# Fitting a minibinder to a DUF4142 helix

A proline sits within a helix of our target, a DUF4142 domain-containing protein from Hymenobacteraceae, its nonpolar ring exposed among charged and polar neighbours. An 85-residue minibinder lays two helices against this surface. All structures and binding effects described here are model predictions, not experimental findings.

Target sequence: MKNYLFYLLFAAGASLAAGCGNSSDSTSVDAAGKHNENLLESTGKDEKAGWFVAKAASAGLFEVELGRLASSKAVDPRVKKYGQMMLDHHTQTNAQLKQTADLKNLMVPTTMGKDHQETYNEIMSKSGAAFDKAYIEAMVKDHKDVIHEFEEMAEEGKDMEIKNFVTKTLPTLRAHLTQAEQLEEQLEELQAN

Starting binder: MVMKMIVKTLKDAIATAKIMYRFLGDIIEMAEDLIERARSEGSVTLSEAERVLYRLKSLREAAEQQLAMFRQMLEWLEEDEEARR

Predicted starting complex, target first:
């Protein structure tokens, strides 16, 4: 279905609605999550999958933006390299999540959620070794949380396309966590000396 | 500390392998249902067959990532062993 006219109407509609003031009270994540929940609930499907997709997309955007930041701002070369890997791998993973979401008519957010944005801003305000430490600590925590959510979806989820996505992505996420934990230890050793 | 990382990595690999093993079981059930329907109805759609293949390819991709993780761990252990000399 080629709908250039449909796309133009959405863009114009979004522009005309810019003054309603509710955009500051809701995030792209909340809008996507509520849309997905309503869609799945109305079709008798597992509405929890909708919030999973919205939250996973927020984490992916967060990983990409922090990775971009670390690839230029980190001072430890190993942290720079890790940041570049986060940028590259999570850009690919985000595209795969988007493809999975499209198959299910689920929305993904275009901007990260408020908690992710706050963490990004806090890390961005640091420099030098303090930046490197804060970044790696955030990567350890974020990947632990994301892996937990992915494992739960793989075991308990009912949607085979979403289970397919989480199953193929989990090994990469575990590798990212292991490397972040290794870097965290190495950075702690430098401070102890 | 090296031993703690090895144990954690192995536990993570086992957890991932369990998930992949269960998903493979789901795919096998799909293939069995597809074959049964082909026998009883005389045909199945190309789309149905492609879904089975797509999920098998996703498992291969997961296995490739798992292998990459093991190679990185092996490199790290070899570097650590060299540093202890």
């Amino acid at each position: 279905m080629k709908n250039y006219l449909f796309y133009l109407l959405f863009a114009a509609g979004a522009s005309l609605a810019a003054g309603c003031g509710n955009s500051s009270d809701s995030t792209s994540v909340d809008a996507a999550g509520k849309h997905n929940e309503n869609l799945l609930e109305s079709t008798g499907k597992d509405e929890k999958a909708g919030w999973f997709v919205a939250k996973a997309a927020s984490a992916g955007l967060f990983e990409v933006e922090l990775g971009r930041l670390a690839s230029s701002k980190a001072v430890d070369p190993r942290v720079k390299k890790y940041g570049q890997m986060m940028l590259d791998h999570h850009t690919q993973t985000n595209a795969q999540l988007k493809q999975t979401a499209d198959l299910k008519n689920l929305m993904v957010p275009t901007t990260m959620g408020k908690d992710h944005q706050e963490t990004y801003n806090e890390i961005m305000s640091k420099s030098g070794a303090a930046f490197d430490k804060a970044y790696i600590e955030a990567m350890v925590k974020d990947h632990k949380d994301v892996i937990h959510e992915f494992e739960e979806m793989a075991e308990e989820g009912k949607d085979m396309e979403i289970k397919n996505f989480v199953t193929k992505t989990l090994p990469t996420l575990r590798a990212h966590l292991t490397q972040a934990e290794q870097l965290e230890e190495q950075l702690e050793e430098l401070q102890a000396n | 500390m090296v031993m703690k990382m090895i144990v954690k990595t192995l536990k993570d690999a086992i957890a991932t392998a369990k998930i992949m093993y269960r998903f493979l079981g789901d795919i096998i059930e799909m293939a069995e249902d597809l074959i049964e329907r082909a026998r009883s109805e005389g045909s199945v759609t190309l789309s149905e067959a492609e879904r089975v293949l797509y999920r098998l390819k996703s498992l291969r991709e997961a296995a490739e990532q798992q292998l990459a993780m093991f190679r990185q761990m092996l490199e790290w252990l070899e570097e650590d062993e060299e540093a202890r000399r």

Each mutant is built on the incumbent, the best design so far. Residues numbered up to 85 are the binder's, and higher ones, including that proline, Pro171, are the target's.

## Mutant 1: p.Trp76Asn

Swapped into the starting design, p.Trp76Asn leaves predicted binding about the same. Trp76, on the binder's second helix, rests against target Gln182, while asparagine finds no lasting partner. The Gln72 hydrogen bond to target Gln179 also disappears, so neither contact seems essential. The incumbent stays.

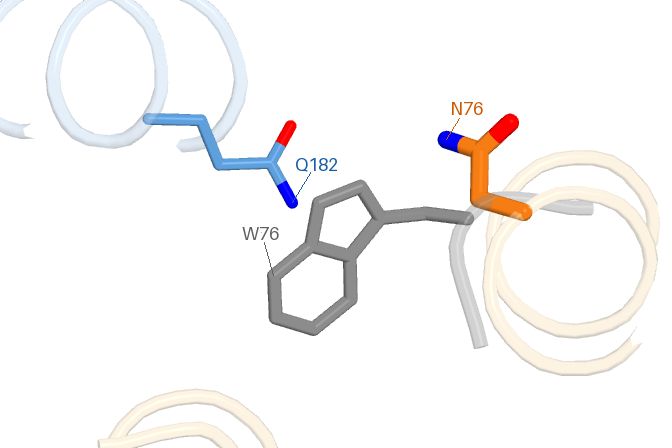
p.Trp76Asn beside Gln182, with the old side chain gray, the new one orange and the target's residues blue. In every panel, a dashed line is a polar contact in that particular model; the text follows the consensus of the predictions, so the two can differ.

## Mutant 2: p.Ile19Tyr

In predicted binding, p.Ile19Tyr loses to the incumbent by a wide margin. Ile19, on the first helix, nestles among target Glu151, Ala154, Thr167 and Leu170. With tyrosine, the model cannot place the binder reliably, suggesting that this niche is too tight for a large ring.

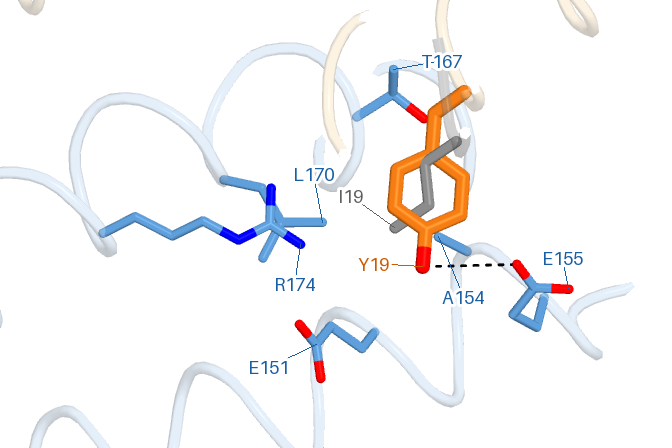
p.Ile19Tyr among target Glu151, Ala154, Thr167 and Leu170.

## Mutant 3: p.Glu78Arg

Against the target, p.Glu78Arg makes for a better predicted binder and is carried forward. Neither side chain at this second-helix position keeps in touch with the target. Binder Glu61 now leans on target Lys168, but the contacts do not clearly explain the gain.

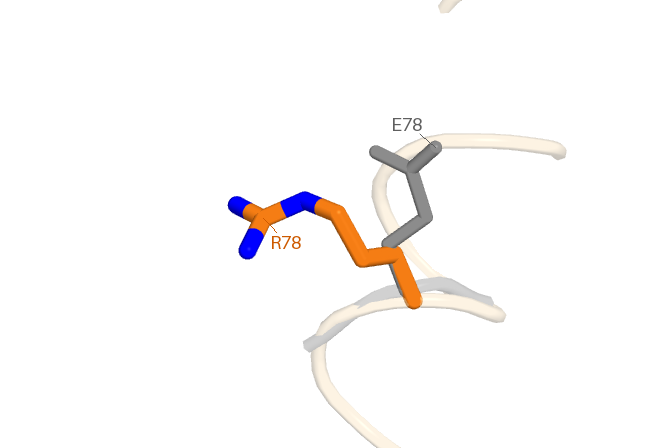
p.Glu78Arg, with no target residue near enough to draw.

## Mutant 4: p.Ala62Phe

Per the model, p.Ala62Phe probably impairs recognition severely, and it is dropped. Ala62 tucks its methyl group from the second helix against target Lys168 and Pro171. Phenylalanine yields no trustworthy complex, likely because its bulk holds the helices apart.

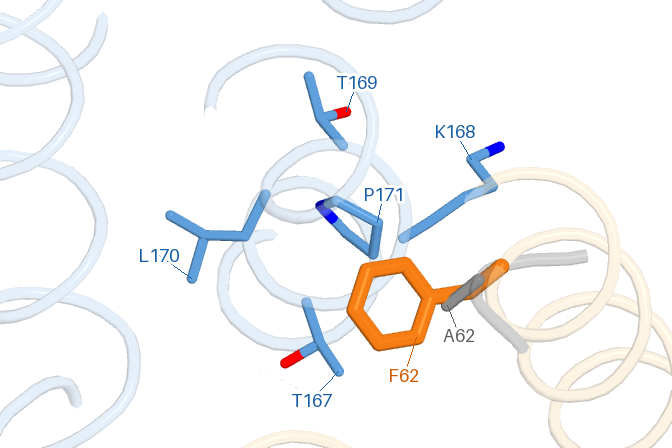
p.Ala62Phe laid onto the incumbent's pose, beside target residues Thr167 through Pro171.

## Mutant 5: p.Lys8Asn and p.Gln66Phe

Introduced together, p.Lys8Asn and p.Gln66Phe weaken predicted binding and are discarded. On the first helix, Lys8 packs against target Glu181 and forms a salt bridge with it; the shorter, neutral asparagine does neither. Position 66 only grazes Pro171 before and after. The lost bridge is the likelier cause, though the edits are not tested separately.

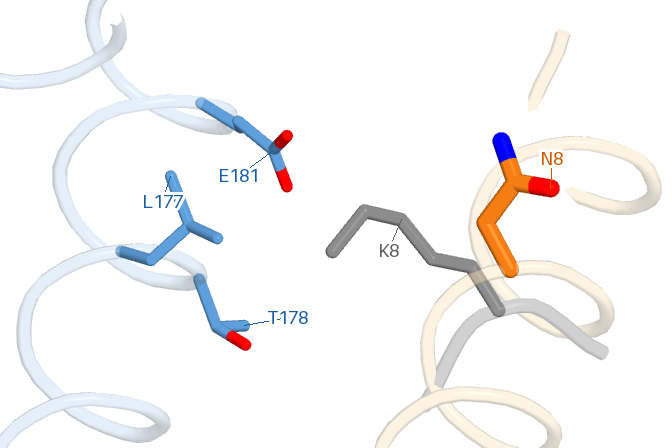
p.Lys8Asn near target Leu177, Thr178 and Glu181.

## Mutant 6: p.Asp26Val and p.Arg55Leu

Set against the incumbent, p.Asp26Val with p.Arg55Leu is a predicted tie, so neither is kept. Two salt bridges vanish, from Asp26 to target Lys163 and from Arg55 to target Glu161. Both replacements still lie against target Met160, and binder Met30 joins them, so nonpolar contact may compensate.

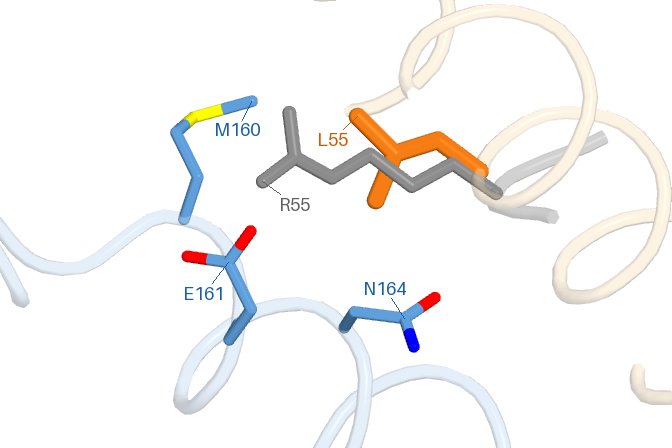
p.Arg55Leu beside target Met160, Glu161 and Asn164.

## Mutant 7: p.Gln65Val

The p.Gln65Val edit makes for a far better predicted binder, which becomes the incumbent. Gln65, on the second helix, hydrogen-bonds to target Thr172. Valine trades that bond for packing against both Pro171 and Thr172. A compact hydrocarbon plausibly suits the proline ring, whereas an exposed hydrogen bond must compete with water.

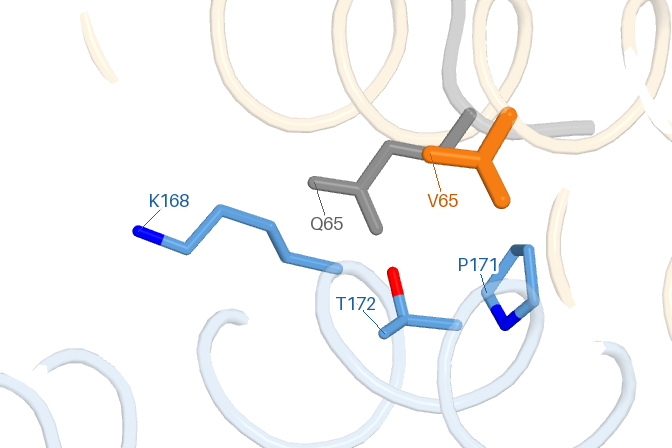
p.Gln65Val facing target Lys168, Pro171 and Thr172.

## Mutant 8: p.Ile6Val

According to the model, p.Ile6Val probably leaves recognition intact. Neither residue at this first-helix position steadily engages the target, so trimming one carbon appears harmless. Ile6 stays.

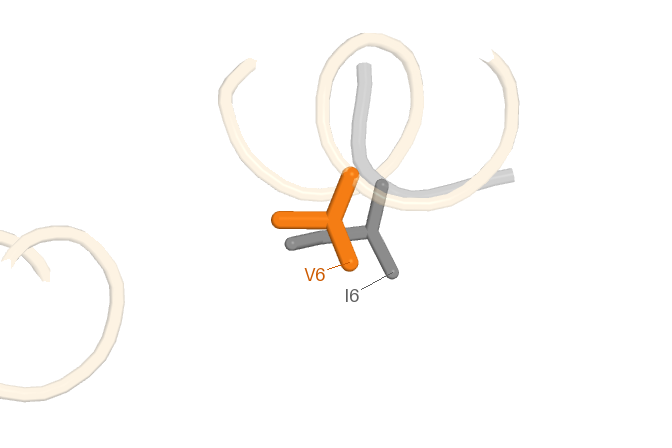
p.Ile6Val, with no target residue within drawing distance.

## Mutant 9: p.Thr16Ser and p.Ser58Asn

Swapped into the incumbent, p.Thr16Ser and p.Ser58Asn impair computed binding and are set aside. Ser16 keeps the hydrogen bond to target Arg174 but, lacking threonine's methyl, loses touch with Pro171. Binder Asp12 also loses its salt bridge to Arg174. On the second helix, Asn58 preserves serine's contacts and adds packing against target Asn164. The first-helix losses may be responsible, but neither edit is isolated.

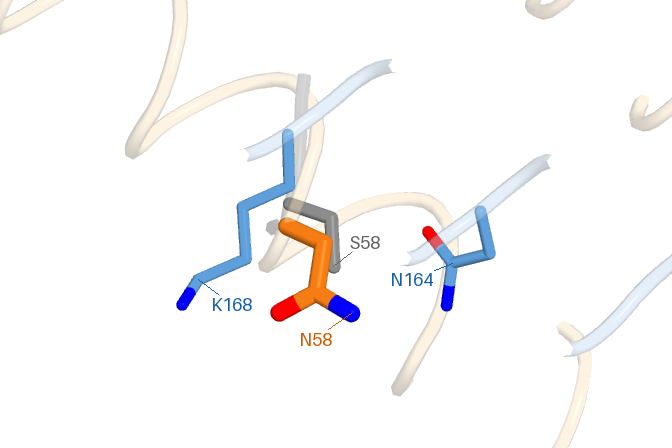
p.Ser58Asn beside target Asn164 and Lys168.

## Mutant 10: p.Met5Tyr and p.Glu61Tyr

Versus the incumbent, p.Met5Tyr with p.Glu61Tyr comes out about level in modelled binding and is not adopted. Where Met5 only brushes the target, Tyr5 rests on Gln182 and hydrogen-bonds to Glu185, although binder Met1 loses its contact there. Tyr61 meets target Lys168 as glutamate does. An added hydrogen bond need not bring a net gain.

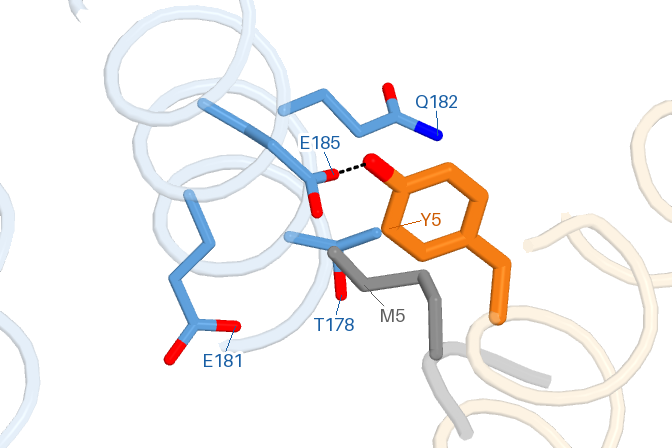
p.Met5Tyr near target Thr178, Glu181, Gln182 and Glu185.

## Mutant 11: p.Arg55Gln

Against the target, p.Arg55Gln gives essentially unchanged predicted binding, and the incumbent stands. From the second helix, glutamine keeps arginine's packing against target Met160 and Asn164. Hydrogen bonds to Glu161 and Asn164 replace the salt bridge, again suggesting that charge is optional here.

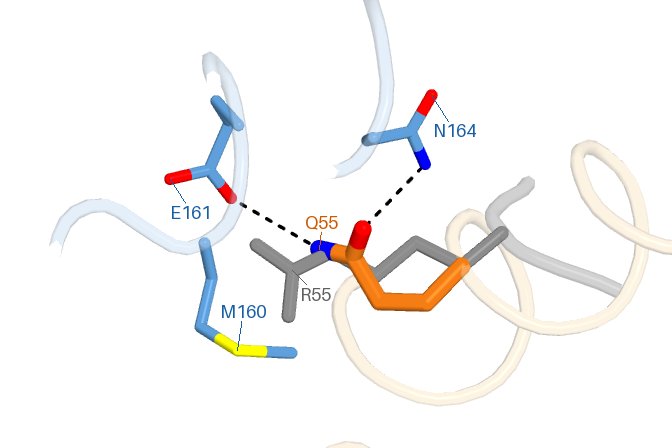
p.Arg55Gln with target Met160, Glu161 and Asn164.

## Mutant 12: p.Glu61Arg

Per the model, p.Glu61Arg probably harms recognition, so Glu61 remains. Both side chains reach from the second helix to target Lys168. Since neutral tyrosine is tolerated in mutant 10, repulsion between two positive charges is a likelier explanation than loss of the acid.

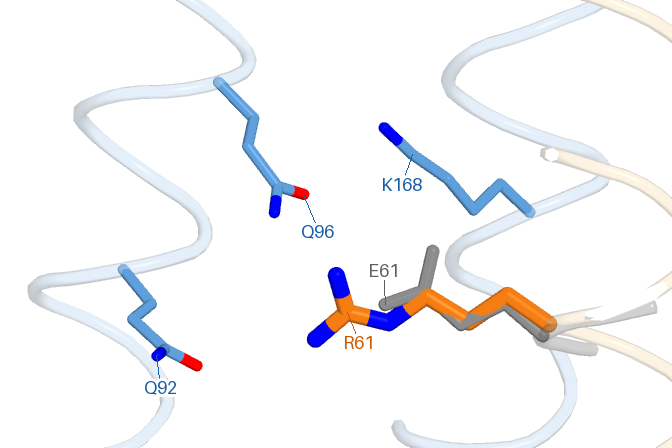
p.Glu61Arg near target Gln92, Gln96 and Lys168.

## Mutant 13: p.Ile27Val and p.Met30Glu

Placed in the incumbent, p.Ile27Val and p.Met30Glu boost predicted binding, and both are carried forward. These first-helix positions go from no stable contact to skimming target Met160. Across the binder, Tyr54 gains packing against Asn164 and a hydrogen bond to Lys168. A subtle change in seating may explain the gain, which cannot be assigned to either edit alone.

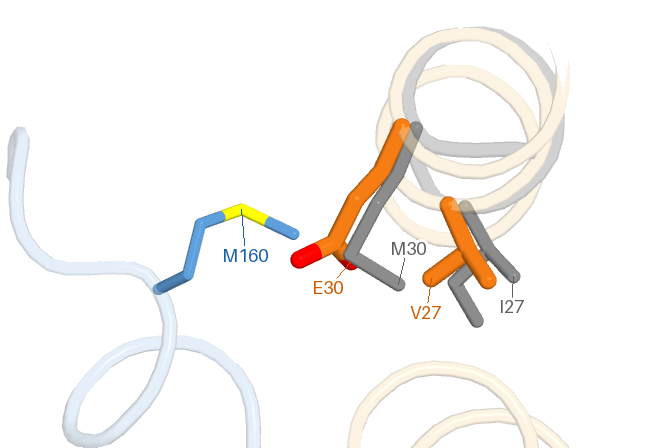
p.Met30Glu and p.Ile27Val near target Met160.

## Mutant 14: p.Phe23Asp

Between p.Phe23Asp and the incumbent, predicted binding heavily favors the incumbent. Phe23 spreads from the first helix across target Met160, Lys163, Asn164 and Thr167. With aspartate, no dependable binding arrangement emerges. A small charged group presumably cannot replace that broad nonpolar cover.

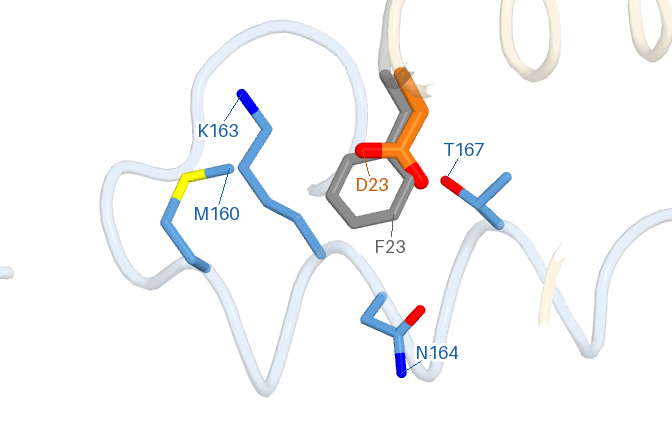
p.Phe23Asp among target Met160, Lys163, Asn164 and Thr167.

## Mutant 15: p.Arg55Tyr

The p.Arg55Tyr edit makes for a comparable binder in the model and is not retained. Tyrosine lies against target Met160, Glu161 and Asn164, exchanging the Glu161 salt bridge for a hydrogen bond. Its neighbour Tyr54 loses its contacts with Asn164 and Lys168, so gains and losses may cancel.

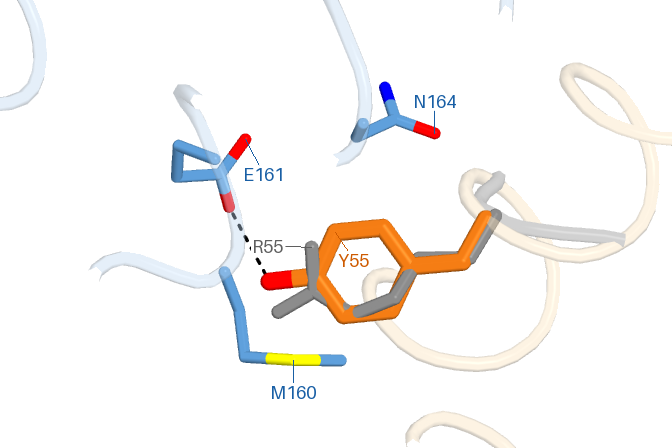
p.Arg55Tyr beside target Met160, Glu161 and Asn164.

## Mutant 16: p.Phe23Arg

The model indicates that p.Phe23Arg probably damages recognition badly, and Phe23 stays. The ring's fit across target Met160, Lys163, Asn164 and Thr167 again gives way to an uncertain placement. With both charges failing, losing the hydrophobic ring is the simplest explanation.

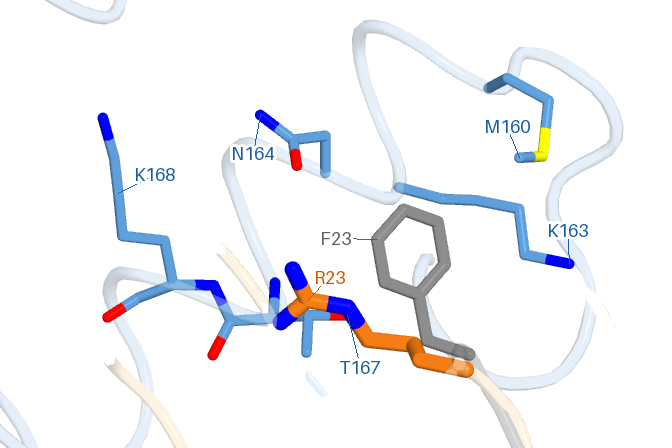
p.Phe23Arg laid onto the incumbent's pose, with target Met160, Lys163, Asn164, Thr167 and Lys168.

## What this target wants

The best design is mutant 13, which carries p.Ile27Val, p.Met30Glu, p.Gln65Val and p.Glu78Arg. It is predicted to bind far better than the start, with a confidently modelled interface.

Final binder: MVMKMIVKTLKDAIATAKIMYRFLGDVIEEAEDLIERARSEGSVTLSEAERVLYRLKSLREAAEVQLAMFRQMLEWLREDEEARR

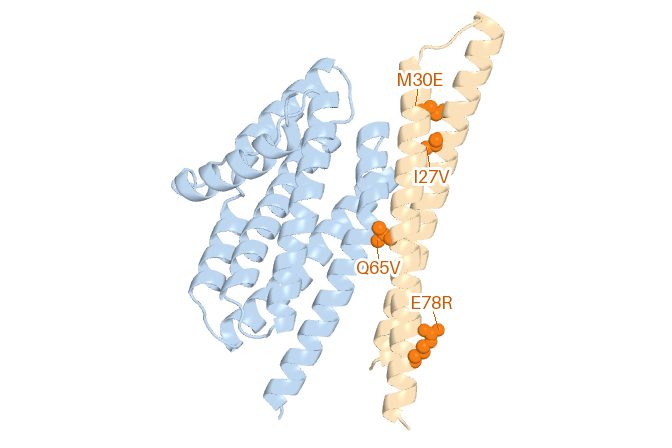
The final complex, with the target pale blue, the binder pale orange and side chains that differ from the start as orange spheres.

The predictions favor a closely fitted nonpolar centre: compact Ala62 and Val65 against target Pro171, aliphatic Ile19 beside Ala154 and Leu170, and aromatic Phe23 between Met160 and Thr167. Paired edits more tentatively support keeping Thr16 on the proline, Ser58 by Asn164 and positive Lys8 opposite Glu181.

The rim appears more forgiving. Binder position 55 accepts leucine, glutamine or tyrosine in the variants tried, and Trp76 is replaceable. Arg78 and the Val27–Glu30 pair are favored despite little direct contact.

The predictions argue against large rings at binder positions 19 and 62, either charge at 23, and a positive charge at 61 facing target Lys168.